# Mutating a nanobody against Mediator subunit 31

The target was fungal Mediator of RNA polymerase II transcription subunit 31.

Target sequence: MHTEGESVATPATQTGAGEDPSRERFELELEFVQSLANPFYLHYLAQQDYFDDPCFVAYLEYLAYWRKPEYAKFVVYPHCLHYLGLLQHAEFRQSMRLLDTARALHGTQYKHWRFWREGA

Starting nanobody, numbered sequentially along its chain: DVQLQESGGGLVQAGGSLRLSCAASGSISRMLSVGWWRQAPGKEREFVARILLGGLTRLADSVKGRFTISIDSAENTLALQMNRLKPEDTAVYYCFADRFGQYWGQGTQVTVSS

Computed backbone of the complex, before any changes:
């Protein structure tokens, strides 16, 4: 669920310092979302226990809005949107603790993980 | 909530150096992103530098080779070392942190006189 009063929908600043341009939030979120295209970075996040943090998982769900056409057009590495979808599943998040998962993602077209999620 | 406090701004002659610090109420090394933006009077705020979770660093082209961004884990501070300052670096510098949302400090003034 999107939090009301945040940077996209609210012009008023949360800090009182007068900084709240949607461009800064847009650029920061775009950069982070695109980092999710790198399977070795996903592996790092898993090893640092970020996928065990329910607030981080909720943040990944919030970022799913980048899959809408009006935002997806700015994404240079579209694999990040596919991985963002997979990251909504606990089994995929847990599998990223294995380096071999990251290697398989890098070398294969995600076929193994789609199959595993859907019924493996 | 993350609370951020900048320090280290001031007046400096062109060619000089300043070091900005940003203290946070949470662990800076565990933020998704931490960094600096700046805003000169009458201009849009612009990106300066950031460190992504995992240590990946990016600096704006206008400051590459002159500015360095770092985290001091022992002090739990984010630092911006600014060398060879130019009058066009004059701005209010804002620390930011991204942890399930973006948080901004109140800013610190940097003024570079020619």
């Amino acid at each position: 669920m999107h939090t009301e009063g945040e940077s996209v929908a609210t012009p008023a600043t949360q800090t009182g310092a007068g900084e709240d341009p949607s461009r800064e939030r847009f650029e920061l979120e775009l950069e982070f979302v695109q980092s999710l295209a790198n399977p070795f970075y996903l592996h790092y996040l898993a090893q640092q226990d970020y996928f065990d943090d329910p607030c981080f998982v909720a943040y990944l769900e919030y970022l799913a809005y980048w899959r809408k056409p009006e935002y997806a057009k700015f994404v240079v590495y579209p694999h990040c949107l596919h991985y963002l979808g997979l990251l909504q599943h606990a089994e995929f998040r847990q599998s990223m603790r294995l380096l071999d998962t990251a290697r398989a993602l890098h070398g294969t077209q995600y076929k193994h993980w789609r199959f595993w999620r859907e019924g493996a | 909530d993350v609370q951020l406090q900048e320090s280290g701004g001031g007046l400096v002659q062109a060619g000089g150096s300043l070091r900005l610090s940003c203290a946070a109420s949470g662990s800076i090394s565990r933020m998704l992103s931490v960094g600096w933006w700046r805003q000169a009077p009458g201009k849009e705020r612009e990106f300066v530098a950031r460190i992504l979770l995992g240590g990946l660093t990016r600096l704006a082209d206008s400051v590459k080779g002159r500015f360095t961004i770092s985290i001091d884990s022992a002090e739990n501070t984010l630092a911006l070392q600014m060398n060879r300052l130019k009058p066009e670096d004059t701005a209010v510098y804002y620390c930011f942190a991204d942890r399930f949302g973006q948080y901004w400090g109140q800013g610190t003034q940097v003024t570079v006189s020619s």

All structures and binding outcomes described here came from computation, not measurement.

## Design 1

The starting nanobody, as the first working design, received F96Y/D98P in CDR3. Phe96 had rested on target Leu28, while Asp98 only grazed target Tyr59. The mutant was classified as affinity-reducing in the prediction and set aside. No reliable pose emerged; a buried hydroxyl or a proline-stiffened loop could have been responsible.

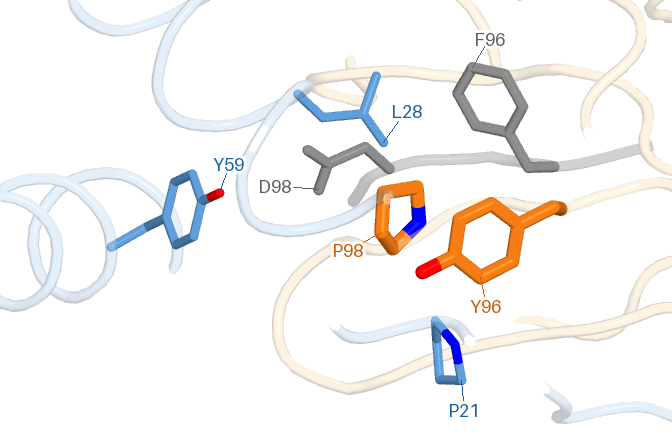
F96Y/D98P beside target Pro21, Leu28 and Tyr59, with old side chains gray, new ones orange and target residues blue. These views use one predicted model apiece and draw its polar contacts as dashes; a bond that most other predictions lack is treated as absent in the text.

## Design 2

L32W/F100V changed CDR1 Leu32, which contacted target Phe32, Phe56 and Tyr59, and CDR3 Phe100, which contacted target Cys55, Phe56 and Tyr59. Modelled with the target, the variant seemed a weaker binder and was dropped. Its placement was uncertain. Tryptophan may have crowded this aromatic patch, or valine left it underfilled.

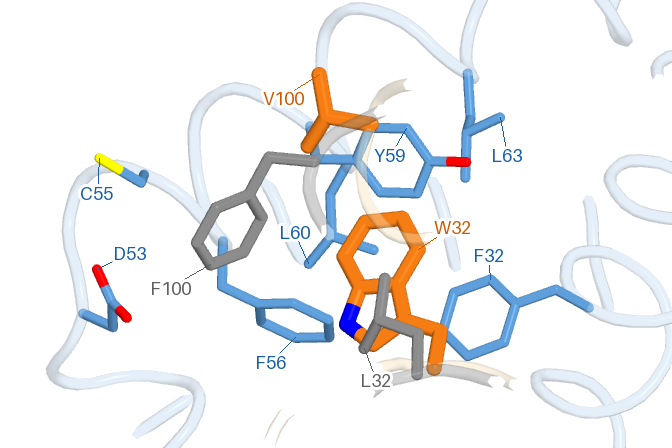
L32W/F100V overlaid on the earlier pose, near target Phe32, Phe56 and Tyr59.

## Design 3

L32W alone enlarged the CDR1 leucine facing those three target aromatics. So mutated, the nanobody was expected to bind less strongly, and leucine stayed. No dependable pose was found, suggesting that the bulky indole fitted poorly even with binder Phe100 intact.

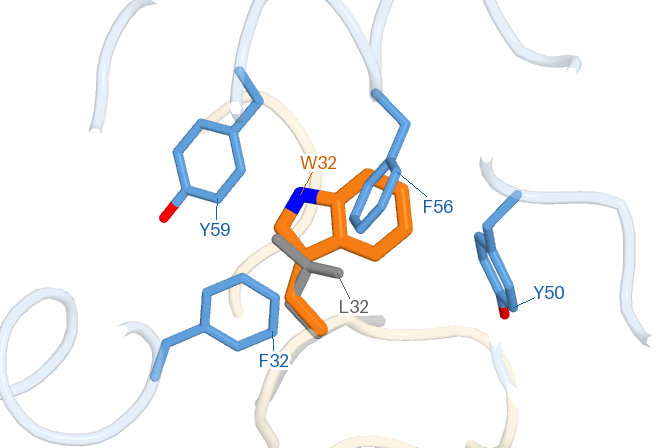
L32W among target Phe32, Tyr50, Phe56 and Tyr59.

## Design 4

L32F/L53Y paired a ring at binder position 32 with another in CDR2, where Leu53 touched target Leu45 and Tyr50 and hydrogen-bonded through its backbone to target Tyr41. Predicted affinity moved downward, and the pair was discarded. Without a trustworthy pose, neither ring could be singled out.

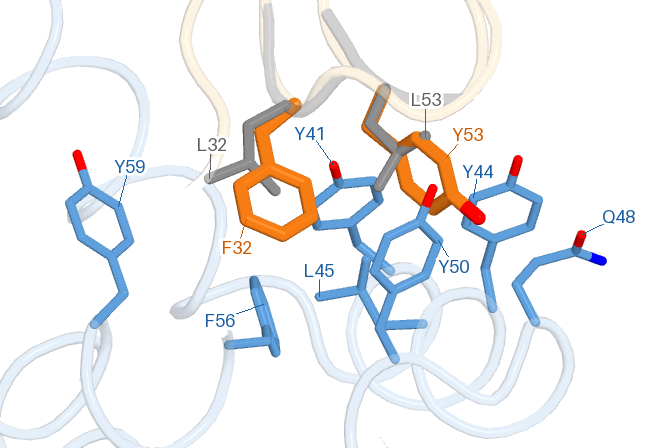
L32F/L53Y superimposed on the earlier pose, near target Tyr41, Tyr50 and Phe56.

## Design 5

L53T/G54H altered the same CDR2 leucine and neighbouring Gly54, which only brushed target Tyr44. According to the model, binding likely changed little, so the working design stood.

In a shifted pose, Thr53 made only faint contacts, His54 lay against target Tyr41 and Tyr44, and binder Arg30 hydrogen-bonded to the backbone of target Gln48. Gains and losses may have cancelled.

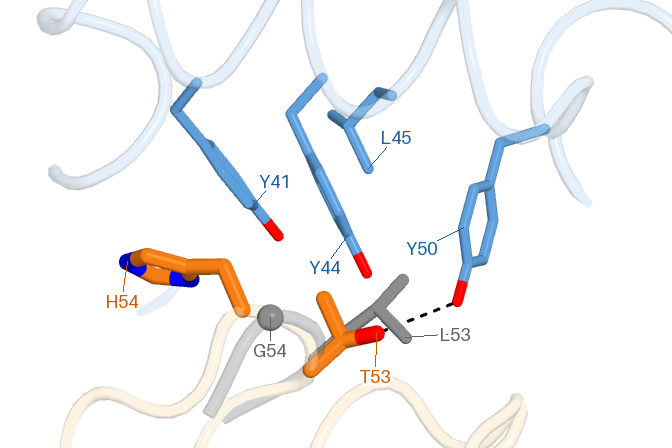
L53T/G54H with target Tyr41, Tyr44, Leu45 and Tyr50.

## Design 6

R30K/L53E replaced two binder residues touching target Tyr50, including CDR1 Arg30, whose backbone also hydrogen-bonded to it. The prediction classed this mutant as affinity-reducing, and it was not kept. The complex was poorly defined. Glutamate plausibly suited the leucine's nonpolar surroundings badly, although lysine may have contributed.

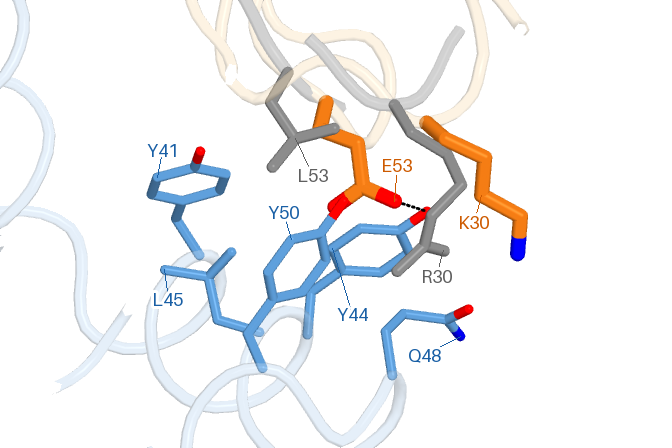
R30K/L53E near target Tyr41, Leu45, Gln48 and Tyr50.

## Design 7

F100D exchanged the CDR3 ring lying on target Cys55, Phe56 and Tyr59 for a short acid. The modelled variant appeared to be a weaker binder, so phenylalanine remained. No convincing pose formed, probably because aspartate offered little nonpolar surface and brought negative charge near target Asp53.

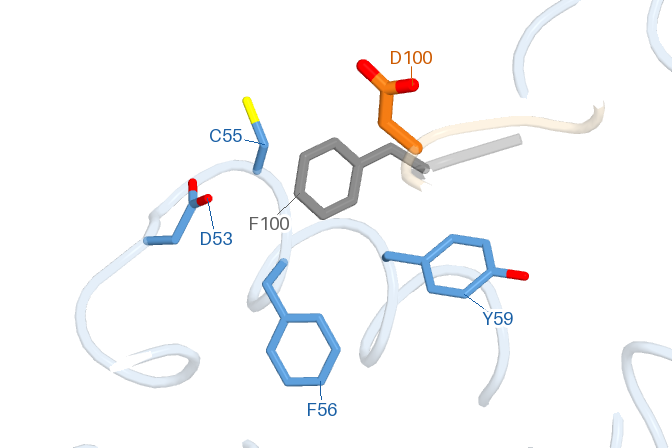
F100D laid onto the earlier pose, beside target Asp53, Cys55, Phe56 and Tyr59.

## Design 8

Q102M replaced the CDR3 glutamine resting against target Arg25 and Leu28. The nanobody was predicted to bind about as strongly, and the mutation was not adopted. Methionine kept both contacts and reached target Glu24, but this flexible chain apparently gained little overall.

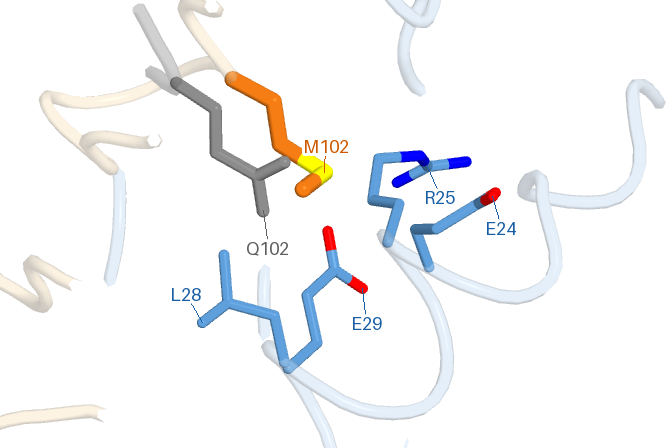
Q102M alongside target Glu24, Arg25, Leu28 and Glu29.

## Design 9

L32F/G54F put phenylalanine at the CDR1 site facing the aromatic patch and at the CDR2 glycine near target Tyr44. Computed affinity fell, leaving the working design unchanged. No credible pose was available to separate the two effects.

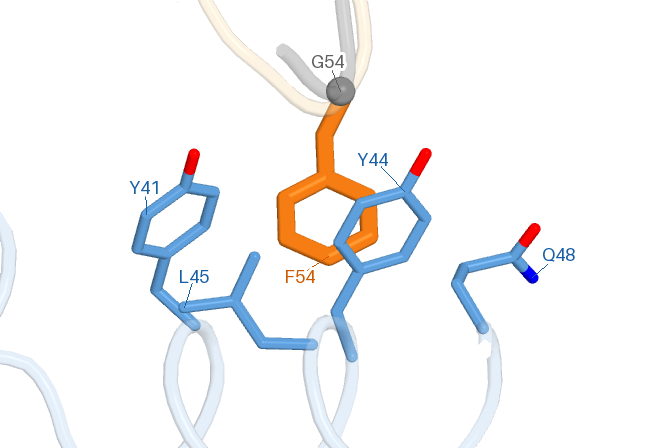
G54F overlaid on the earlier pose, near target Tyr41 and Tyr44.

## Design 10

F96G/F100W removed the CDR3 ring on target Leu28 and enlarged the one on target Phe56 and Tyr59. The model indicated that this likely diminished binding, and both were rejected. Docking was uncertain; glycine may have left a cavity, or tryptophan may have been too large.

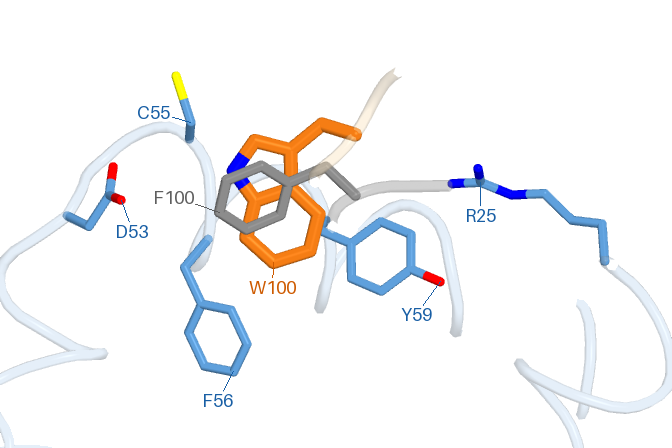
F100W with target Cys55, Phe56 and Tyr59.

## Design 11

L53E/R58N changed the CDR2 leucine on target Leu45 and Tyr50, along with Arg58, which formed a salt bridge with target Glu31. The mutant was predicted to be affinity-reducing and was abandoned. It had no reliable pose. Burying an acid and losing an ion pair were both plausible costs.

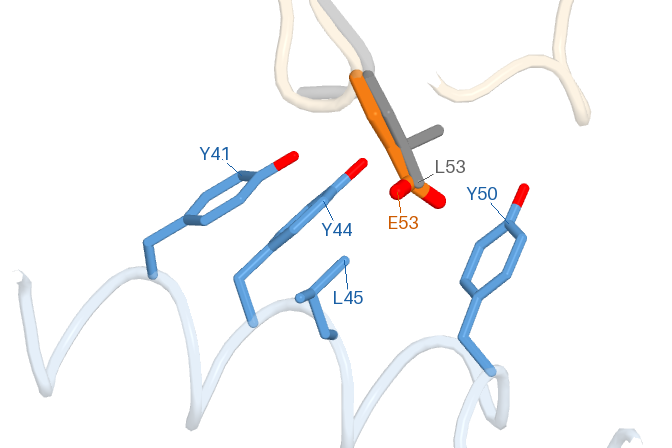
L53E placed on the earlier pose, among target Tyr41, Leu45 and Tyr50.

## Design 12

L52F/F100D enlarged CDR2 Leu52, which touched target Phe32, and again removed the CDR3 ring from the aromatic patch. This variant looked weaker in the model and went no further. Its pose was unresolved, as with F100D alone, so little could be learned about L52F.

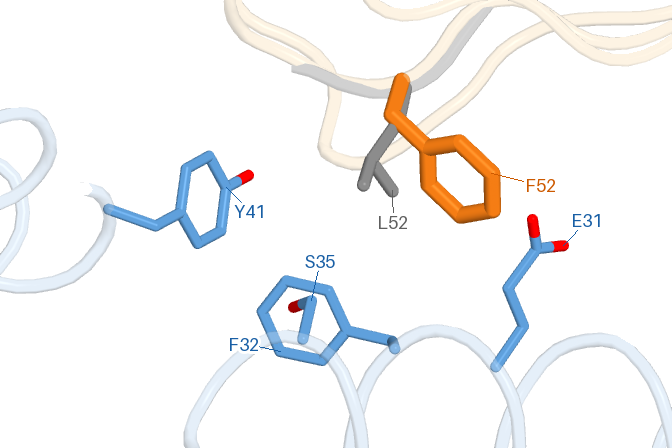
L52F superimposed on the earlier pose, near target Glu31 and Phe32.

## Design 13

D98L replaced the CDR3 aspartate that grazed target Tyr59. With this mutation the nanobody was expected to bind more strongly, and it became the working design.

The pose shifted, and Leu98 settled against target Phe32. Leucine probably helped by covering an aromatic surface that a carboxylate could approach only by shedding water.

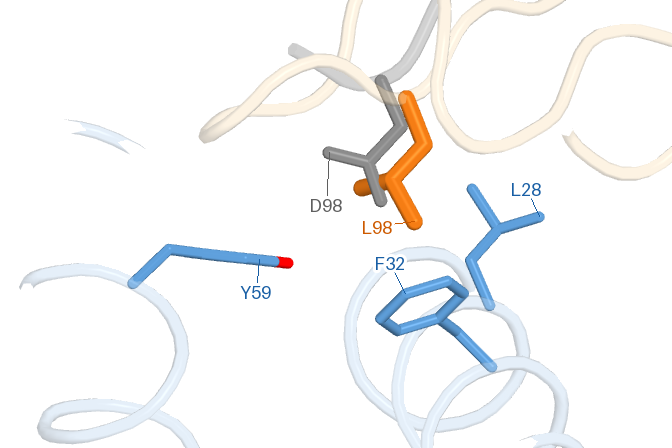
D98L beside target Leu28, Phe32 and Tyr59.

## Design 14

L32I/Q102L was added to the D98L design. Binder Leu32 had contacted the aromatic patch, while Gln102 touched target Arg25 and Leu28 and here hydrogen-bonded to the former's backbone. Predicted affinity rose sharply, and both mutations were carried forward.

Ile32 kept the same three partners, and Leu102 lay against target Glu24, Arg25 and Leu28. As the pose shifted, binder Leu98 moved from target Phe32 to Leu28 and Glu29, and framework Trp37 left target Glu27. Better nonpolar fit may have outweighed the lost hydrogen bond, but neither mutation was tested alone.

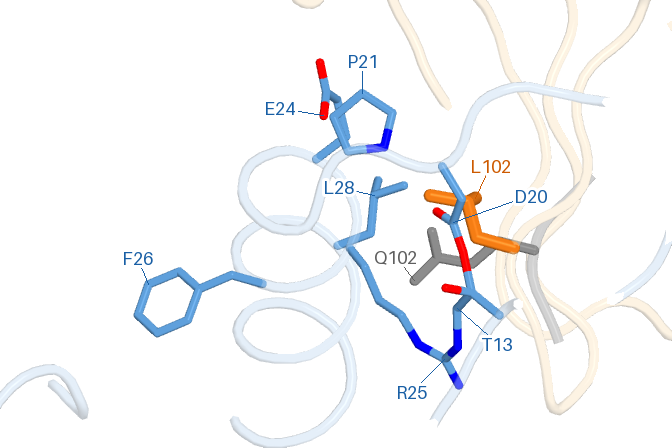
Q102L near target Glu24, Arg25 and Leu28.

## Design 15

L53W/G54R was made in the new working design. Binder Leu53 touched target Leu45, Tyr50 and Phe56 and hydrogen-bonded to Tyr41, while Gly54 skimmed target Tyr44. By the model's account, binding likely diminished greatly, and the pair was dropped.

Trp53 retained those neighbours without the hydrogen bond, and Arg54 lay on target Tyr41 and Tyr44. The pose moved, and binder Leu52 lost target Phe32.

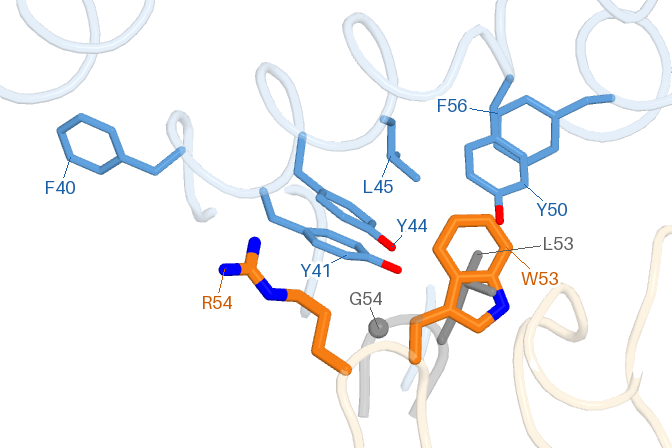
L53W/G54R among target Tyr41, Tyr44, Leu45 and Tyr50.

## Design 16

L53W alone replaced that same leucine, leaving Gly54 in place. It was classified as strongly affinity-reducing in the prediction and rejected.

Trp53 touched target Tyr41, Tyr44, Leu45 and Tyr50, hydrogen-bonding to the last, but lost Phe56 and the backbone bond to Tyr41. Binder Leu52 again left target Phe32. Tryptophan's bulk probably unseated CDR2, and could account for the previous result without arginine.

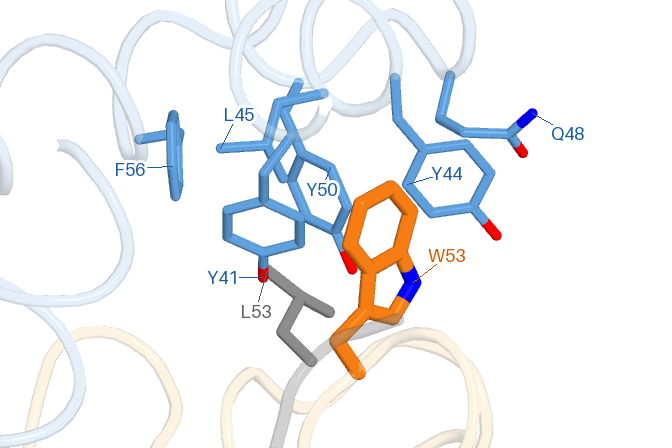
L53W with target Tyr41, Tyr44, Tyr50 and Phe56.

## Design 17

L53P/Y103V changed that CDR2 leucine and CDR3 Tyr103, which had no steady target contact. The modelled variant seemed a weaker binder and was not retained.

Pro53 kept the backbone bond and touched target Phe32 and Tyr50, but missed Leu45 and Phe56. Binder Leu52 lost target Phe32, and binder Phe100 lost target Phe56. Proline may have been too short, although Val103, still out of contact, could have acted indirectly.

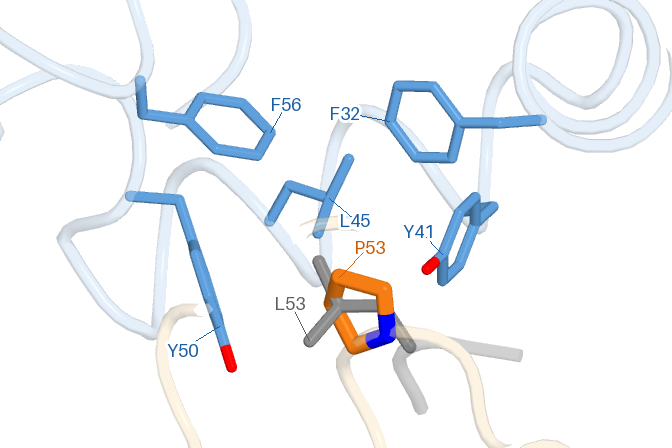
L53P near target Phe32, Tyr41, Leu45 and Tyr50.

## Design 18

I32F/G54R replaced the CDR1 isoleucine on target Phe32, Phe56 and Tyr59 and the CDR2 glycine near target Tyr44. The nanobody was predicted to bind more strongly, and both mutations were kept.

Binder Phe32 traded target Tyr59 for Tyr50, while Arg54 lay against target Tyr41 and Tyr44, possibly gaining cation–π attraction. In the shifted pose, binder Arg30 gained a backbone bond to target Tyr50, and Leu98 regained target Phe32, which Leu52 lost. Binder Leu53 reached target Tyr44 but gave up Leu45 and its Tyr41 hydrogen bond.

Neither mutation could take sole credit. Phenylalanine at binder position 32 had appeared in two designs predicted to be weaker, so accompanying mutations seemed to matter.

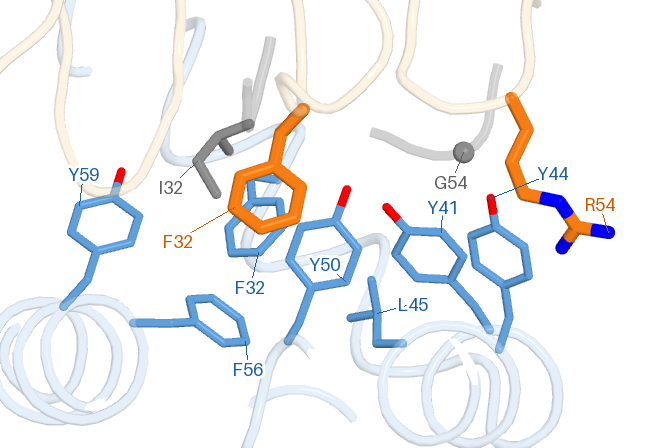
I32F/G54R among target Phe32, Tyr41, Tyr44, Tyr50 and Phe56.

## What the target wanted

Design 18 was the best overall. It carried L32F/G54R/D98L/Q102L relative to the start, with far stronger predicted binding and a confidently modelled interface.

Final sequence: DVQLQESGGGLVQAGGSLRLSCAASGSISRMFSVGWWRQAPGKEREFVARILLRGLTRLADSVKGRFTISIDSAENTLALQMNRLKPEDTAVYYCFALRFGLYWGQGTQVTVSS

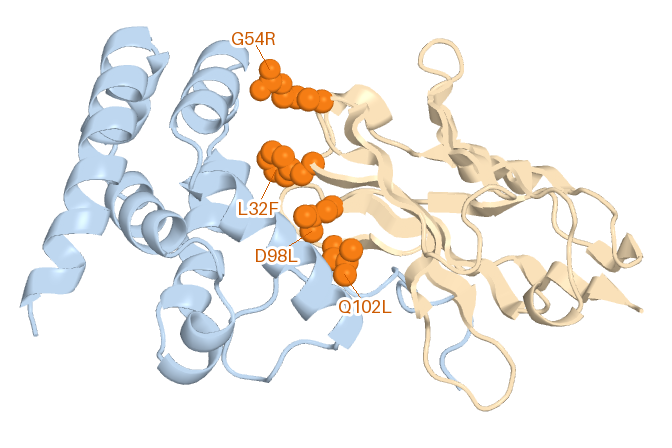
The final complex, with the target pale blue, the binder pale orange and mutated side chains as orange spheres.

The predictions favored nonpolar coverage of the target's aromatic patch, with phenylalanine at binder position 100, leucine at 98 and, depending on context, isoleucine or phenylalanine at 32. Binder Phe96 and Leu102 covered target Leu28. Leucine suited binder position 53, with arginine at 54 lying against target Tyr41 and Tyr44.

Around this core, salt bridges joined binder Glu44, Arg50 and Arg99 to target Arg23, Glu31 and Asp53, respectively. Binder Arg30 held target Gln48 and Tyr50, while framework Trp37, Arg45 and Trp104 rested on target Glu24.

The clearest things to avoid, by prediction, were tryptophan at binder position 32 or 53 and aspartate at 100. Glutamate or proline at 53 and the replacements for Phe96 also fared poorly, though only in pairs. The predictions favored side chains of fitting size and chemistry over added bulk.